Student: The target is a CARD domain-containing protein from Silurus.

Target sequence: MAAEQLSKVRLCLIESVNVAALNDLIDCLRAIDPPVLSNREANQIQQGHQVTEDKTGLLVDMVSKKGNNASTHLFDILKLRHRDIFQGLPLDQAVDRNSYEHMDTNQYNYR

Starting minibinder: MSLADELLLAAELVEEAKRNGNLDELQVRFRLFRYIQGRFLAYRRNGRGLSPAERRSEDETFAYAQERYERAREYYRRNQ

Co-folded model of the target and the binder:
């Protein structure tokens, strides 16, 4: 559920997250114990792209691929620390709170 | 939003997961609560700019949030 919701709001996040918010999200996700993002993953996001929009897209993709718990962390950080961004997201509050079953359709077309 | 407000909201997120009976979400929110609480305590140690009344208010906030967190930890232990 959270991972699916995160994927659905990917474009909204790309449009709303600025560099300061992006850096704060990454810092929080590294600092939670155990970390949601490894140091290598944080560096991949920060050093592999030049524009904030691409970095935000990669962050969203990495976190959503990690699953519902990681995605919940990201939404919770937005709720706590970036409320204006969070309130602008088109989230479905009626989304089922039960365990979300992913169809195992992620044959990675990853290039 | 102040660090005290963040701590209260982190405690409310813990309470929400407990009310929903969602043990996975509860674990997520325990980790977040500890992170936010750690930041609150670090800021508190610096103590700059706080009146005695503000310090008491922050002490009350800490105690309230910690109590909610401990009750949720007890719930988790019983239900895992």
């Amino acid at each position: 559920m959270a991972a699916e919701q995160l994927s659905k709001v990917r474009l909204c996040l790309i449009e709303s997250v600025n560099v300061a918010a992006l850096n704060d999200l990454i810092d929080c996700l590294r600092a939670i114990d155990p970390p949601v993002l490894s140091n290598r993953e944080a560096n991949q996001i920060q050093q592999g792209h030049q524009v904030t929009e691409d970095k935000t897209g990669l962050l969203v993709d990495m976190v959503s691929k990690k699953g519902n718990n990681a995605s919940t962390h990201l939404f919770d950080i937005l709720k706590l620390r970036h409320r204006d961004i969070f309130q602008g997201l088109p989230l479905d509050q009626a989304v089922d709170r039960n365990s979300y079953e992913h169809m195992d359709t992620n044959q990675y077309n990853y290039r | 939003m102040s660090l005290a407000d963040e701590l209260l909201l982190a405690a409310e997120l813990v309470e929400e997961a407990k009310r929903n009976g969602n043990l996975d979400e509860l674990q997520v929110r325990f980790r977040l609560f500890r992170y936010i609480q750690g930041r609150f305590l670090a800021y508190r140690r610096n103590g700059r700019g706080l009146s005695p009344a503000e310090r008491r208010s922050e002490d009350e906030t800490f105690a309230y949030a910690q109590e909610r967190y401990e009750r949720a930890r007890e719930y988790y232990r019983r239900n895992q």

Tutor: Every structure and every effect on binding discussed here is a computer prediction, not a measurement.

Student: What does Val28Tyr, in the binder's second helix, do?

Tutor: It is predicted to be very damaging. Valine rests against the target's Asn69, Thr72 and His73, and with tyrosine the binder can no longer be placed reliably. The ring is probably too large for that spot.

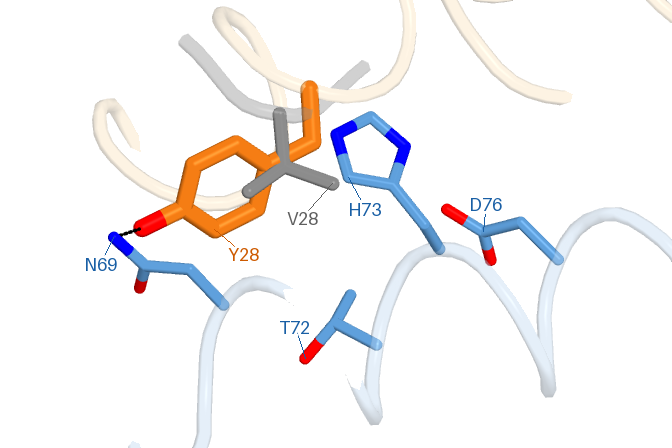
Val28Tyr, with the old side chain in gray, the new one in orange, and target residues Asn69, Thr72, His73 and Asp76 in blue. The close-ups each come from a single predicted structure, whose polar contacts are dashed; the discussion ignores those that don't recur across predictions.

Student: And Glu6Pro, in the first helix?

Tutor: The predicted effect is strongly negative. Glutamate forms a salt bridge with the target's Arg81, whereas this mutant has no dependable binding position. Proline cannot make that pairing and may also disturb the helix.

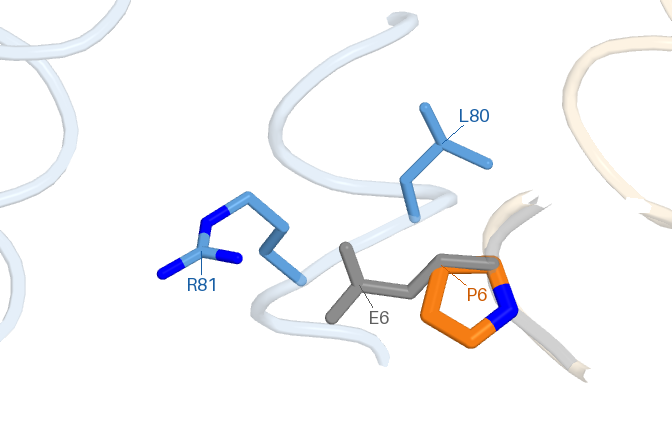
Glu6Pro laid onto the earlier pose, beside target Leu80 and Arg81.

Student: What about Leu32Val, in the second helix?

Tutor: This swap is predicted to be very harmful. Leucine lies against the target's Asp76 and Leu80, but the shorter valine reaches only Asp76. The binder's neighbouring Arg31 also loses its contact with target Ile32 and its hydrogen bond to the backbone of target Pro34, so leucine's reach seems to support a wider patch.

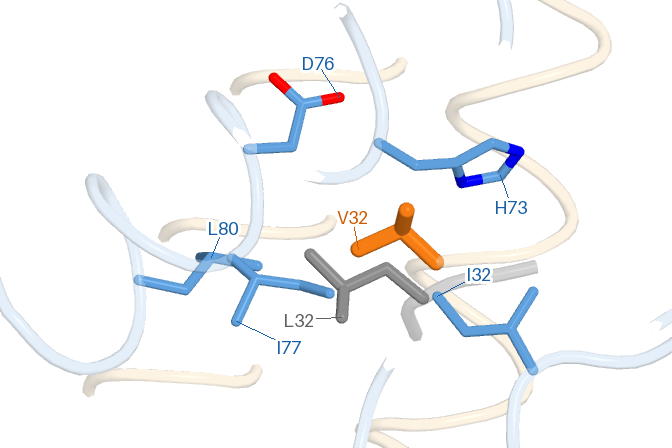
Leu32Val with target Ile32, His73, Asp76, Ile77 and Leu80.

Student: How does Tyr35Ile, a turn further along, fare?

Tutor: Its predicted effect is sharply negative. Tyrosine covers the target's Cys28, Ala31 and Ile32, and with isoleucine no clear binding arrangement emerges. Being hydrophobic is apparently not enough here.

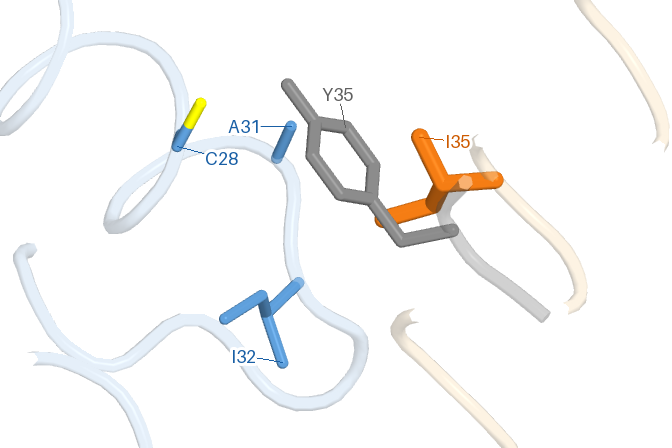
Tyr35Ile with target Cys28, Ala31 and Ile32.

Student: What happens with Leu13Ala, in the first helix?

Tutor: It is predicted to be highly damaging. Leucine meets the target's Asp76 and Leu80, and without it the binder's placement becomes uncertain. Alanine's methyl group is presumably too small to fill the space.

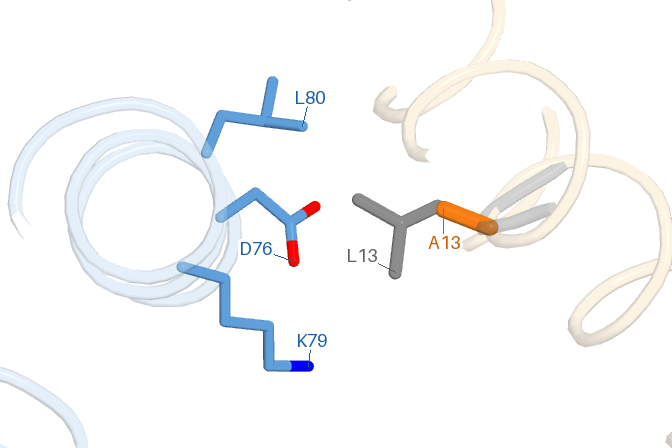
Leu13Ala laid onto the earlier pose, near target Asp76, Lys79 and Leu80.

Student: And the charge reversal Glu6Arg?

Tutor: That is predicted to be very harmful. The salt bridge to the target's Arg81 is removed, and no trustworthy complex emerges. Facing one arginine with another likely turns attraction into repulsion.

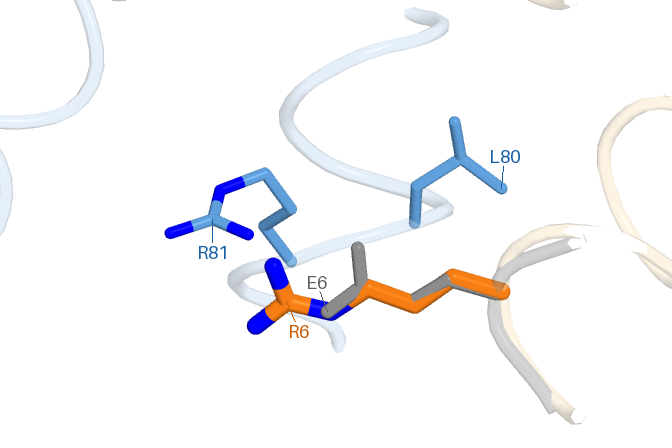
Glu6Arg laid onto the earlier pose, beside target Leu80 and Arg81.

Student: What does Glu6Val do?

Tutor: The predicted effect is negative and large. Valine cannot pair with the target's Arg81 and only grazes its Leu80. The binder also shifts, taking its Ile36 off Leu80, which suggests that the polar link helps hold it in position.

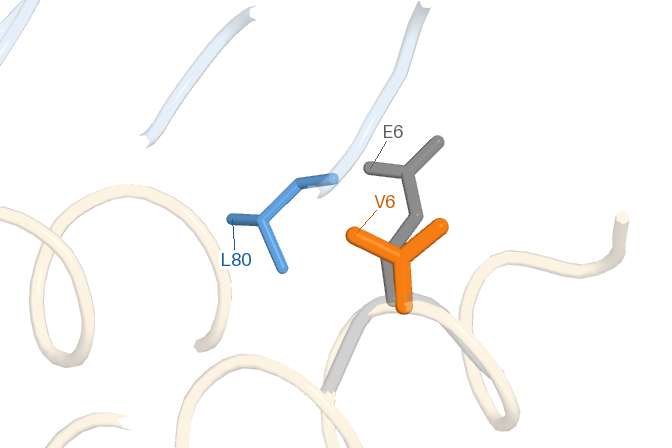
Glu6Val near target Leu80, with the old binder laid onto the new pose.

Student: How about Leu32Arg?

Tutor: This mutant is predicted to be severely damaging. Leucine's packing against the target's Asp76 and Leu80 gives way to an uncertain placement. Arginine might look like a partner for Asp76, but its long, charged side chain probably suits the greasy surface around Leu80 poorly.

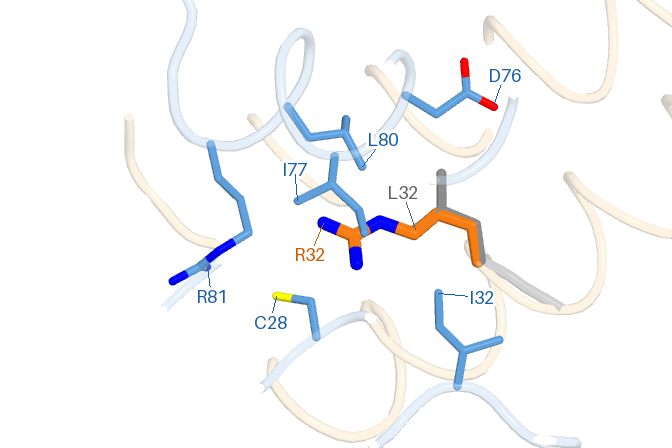
Leu32Arg laid onto the earlier pose, among target residues including Asp76, Ile77, Leu80 and Arg81.

Student: And Tyr35Lys?

Tutor: A strongly negative effect is predicted. With the ring gone from the target's Cys28, Ala31 and Ile32, the binder has no convincing position. A flexible, charged lysine is likely a poor cover for these nonpolar residues.

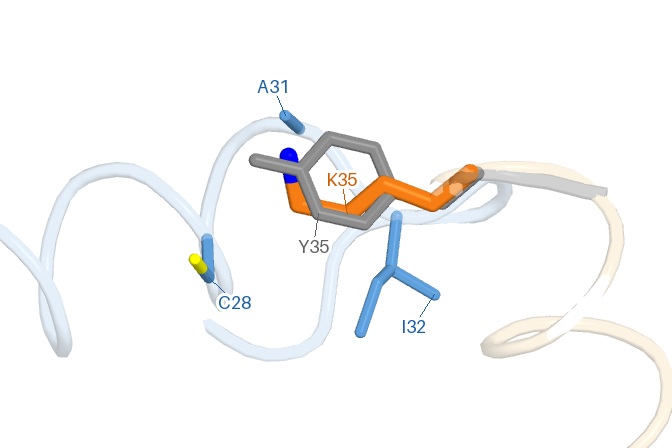
Tyr35Lys laid onto the earlier pose, by target Cys28, Ala31 and Ile32.

Student: What comes of Leu13Val?

Tutor: It is predicted to be very harmful. Where leucine sits firmly against the target's Asp76 and Leu80, valine just brushes Lys79 and Leu80. The binder's Arg31 also loses its packing against target Ile32 and His73 and its hydrogen bond to target Pro34. Together with the alanine mutant, this suggests that position 13 needs leucine's length.

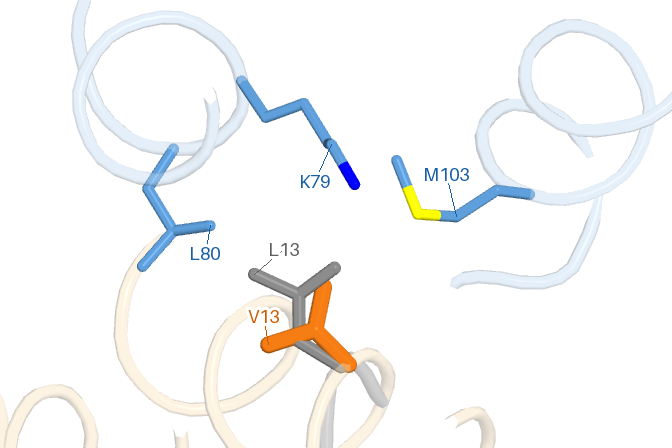
Leu13Val near target Lys79, Leu80 and Met103, with the old binder laid onto the new pose.

Student: What about Glu25Leu, in the second helix?

Tutor: This swap is predicted to be advantageous, and the mutant replaces the starting sequence as the working design. Glutamate has no consistent contact with the target, while leucine lightly touches the target's Thr72. So faint a contact hardly explains the gain; removing a negative charge or steadying the helix might contribute.

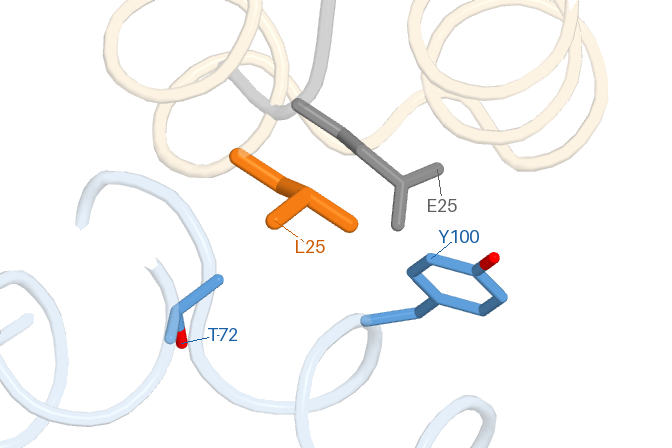
Glu25Leu with target Thr72 and Tyr100.

Student: With Leu25 in the binder, what does Leu32Tyr do?

Tutor: The predicted effect is heavily negative. Tyrosine keeps contact with the target's Leu80 and reaches its Ile32 and Ile77, but leaves Asp76. The binder moves, so that its Glu6 no longer packs against target Arg81, nor its Ile36 against target Leu80. The ring seems too bulky to fit without displacing other parts of the interface.

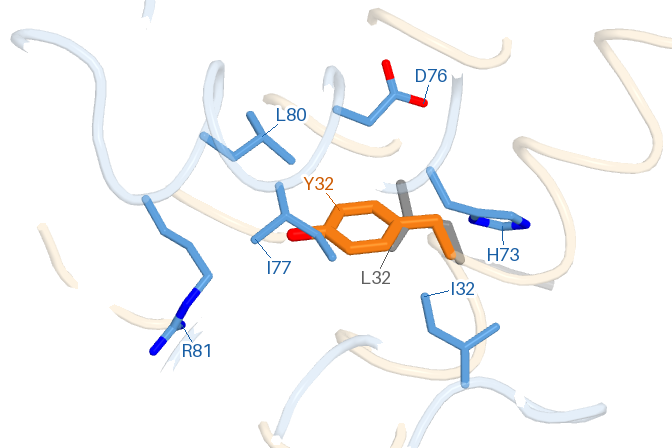
Leu32Tyr among target residues including Ile32, Asp76, Ile77 and Leu80, with the old binder laid onto the new pose.

Student: And Glu6Tyr?

Tutor: It is predicted to be very damaging. In the working design, glutamate both leans on the target's Arg81 and forms a salt bridge with it. Tyrosine lies against Leu80 and Arg81 without that bridge, the binder shifts, and its Leu9 comes off target Leu80. Packing alone does not appear to replace the polar link.

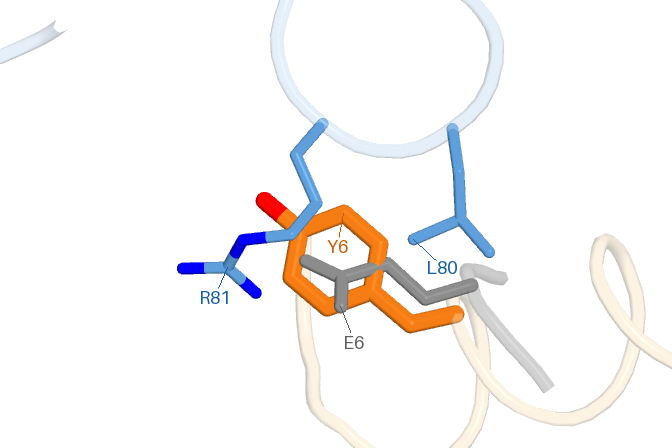
Glu6Tyr with target Leu80 and Arg81.

Student: How does Glu6Ala fare?

Tutor: The swap is predicted to be highly harmful. Glutamate's hold on the target's Arg81 is gone, and the complex cannot be modelled with confidence. Alanine suits helices and adds no bulk, so the missing interaction is the likely cause.

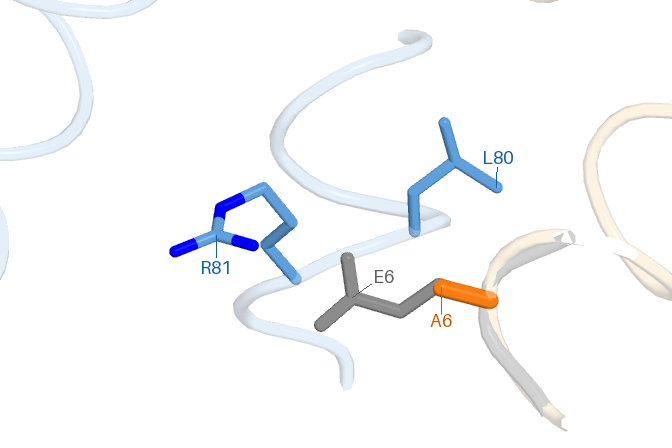
Glu6Ala laid onto the earlier pose, beside target Leu80 and Arg81.

Student: And Glu6Asn?

Tutor: The predicted effect is positive, so Asn6 joins Leu25 in the working design. In place of the salt bridge, asparagine forms hydrogen bonds with the target's Arg81 and with the backbone of its Leu80. An amide can both donate and accept hydrogen bonds. What this position seems to need, then, is a well-placed polar partner for Arg81, which does not have to be charged.

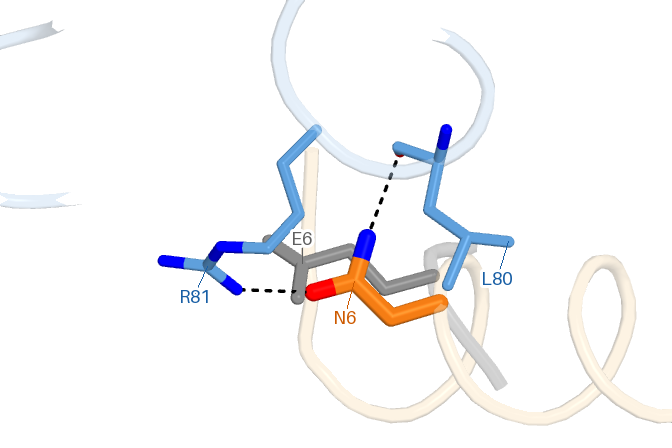
Glu6Asn with target Leu80 and Arg81.

Student: What does Glu15Arg, in the first helix, do?

Tutor: It is predicted to be tolerated, with essentially no change. Neither side chain makes a lasting contact with the target, which probably explains why the charge matters so little. The working design keeps Glu15.

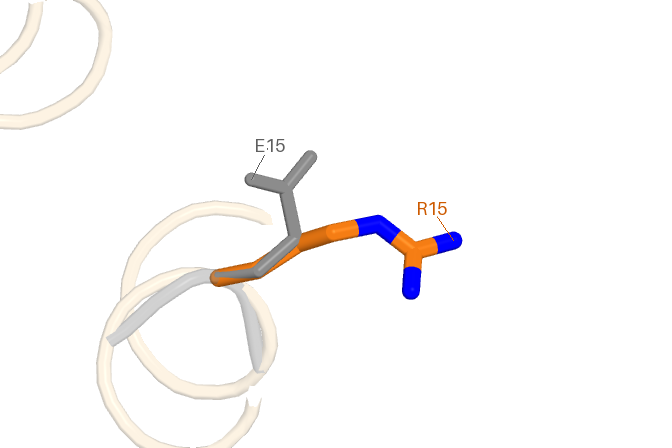
Glu15Arg, with the old binder laid onto the new pose and no target residue close enough to draw.

Student: What about Leu25Met?

Tutor: That is predicted to be harmful, though less so than the other damaging swaps. Leucine now skims the target's Thr72 and Asn98, while methionine settles more fully against Thr72 alone. These contacts do not readily explain the loss, and leucine stays.

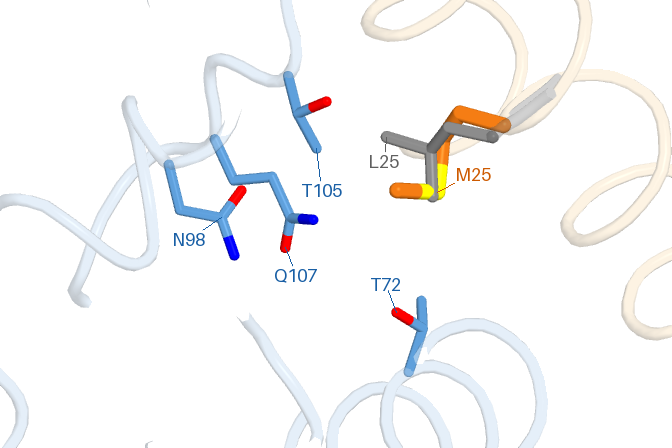
Leu25Met with target Thr72, Asn98, Thr105 and Gln107.

Student: And Tyr35Trp?

Tutor: A large negative effect is predicted. Tryptophan still covers the target's Cys28, Ala31 and Ile32, and even adds a hydrogen bond to the backbone of Ala31. But the binder shifts: its Asn6 loses the hydrogen bond to the backbone of target Leu80, its Ala10 leaves that same leucine, and its Arg31 leaves target Ile32. Fitting the larger ring seems to cost more elsewhere than it gains locally.

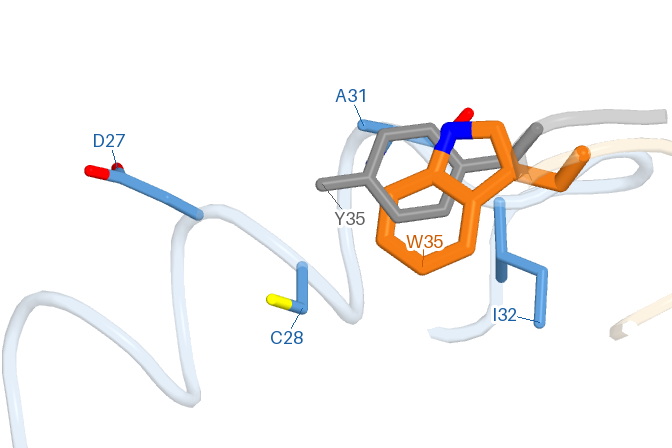
Tyr35Trp with target Asp27, Cys28, Ala31 and Ile32.

Student: Which design comes out best overall?

Tutor: Glu6Asn/Glu25Leu, which is predicted to bind better than the starting design and has a confidently modelled interface.

Its sequence: MSLADNLLLAAELVEEAKRNGNLDLLQVRFRLFRYIQGRFLAYRRNGRGLSPAERRSEDETFAYAQERYERAREYYRRNQ

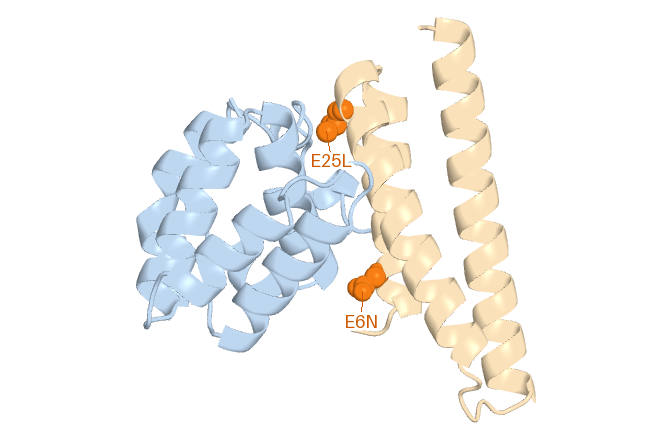
The whole final complex, with the target in pale blue, the binder in pale orange, and the Glu6Asn/Glu25Leu side chains as orange spheres.

Student: So what does this target want from a binder?

Tutor: The predictions favor a nonpolar cluster around the target's Leu80, supplied by the binder's Met1, Leu9, Ala10, Leu13, Leu32 and Ile36. Leucine is preferred at 13 over shorter side chains, and at 32 over valine, tyrosine and arginine. Beside this cluster, they favor a compact valine at 28 against target Asn69, Thr72 and His73, and tyrosine at 35 over target Cys28, Ala31 and Ile32.

At binder position 6 they favor a polar partner for target Arg81, with asparagine ahead of glutamate. At 25, leucine does better than glutamate or methionine, for unclear reasons. The model also shows salt bridges from binder Glu12 to target Arg111 and from binder Arg29 to target Asp76, and a hydrogen bond from binder Arg31 to the backbone of target Pro34, though no swap tests those binder residues.

The predictions argue against shortening the leucines at 13 and 32, putting a positive charge at 6, 32 or 35, giving up the polar link at 6 or the ring at 35, and adding bulk at 28, 32 or 35. They favor keeping both helices seated together over gaining a local contact that moves the whole binder.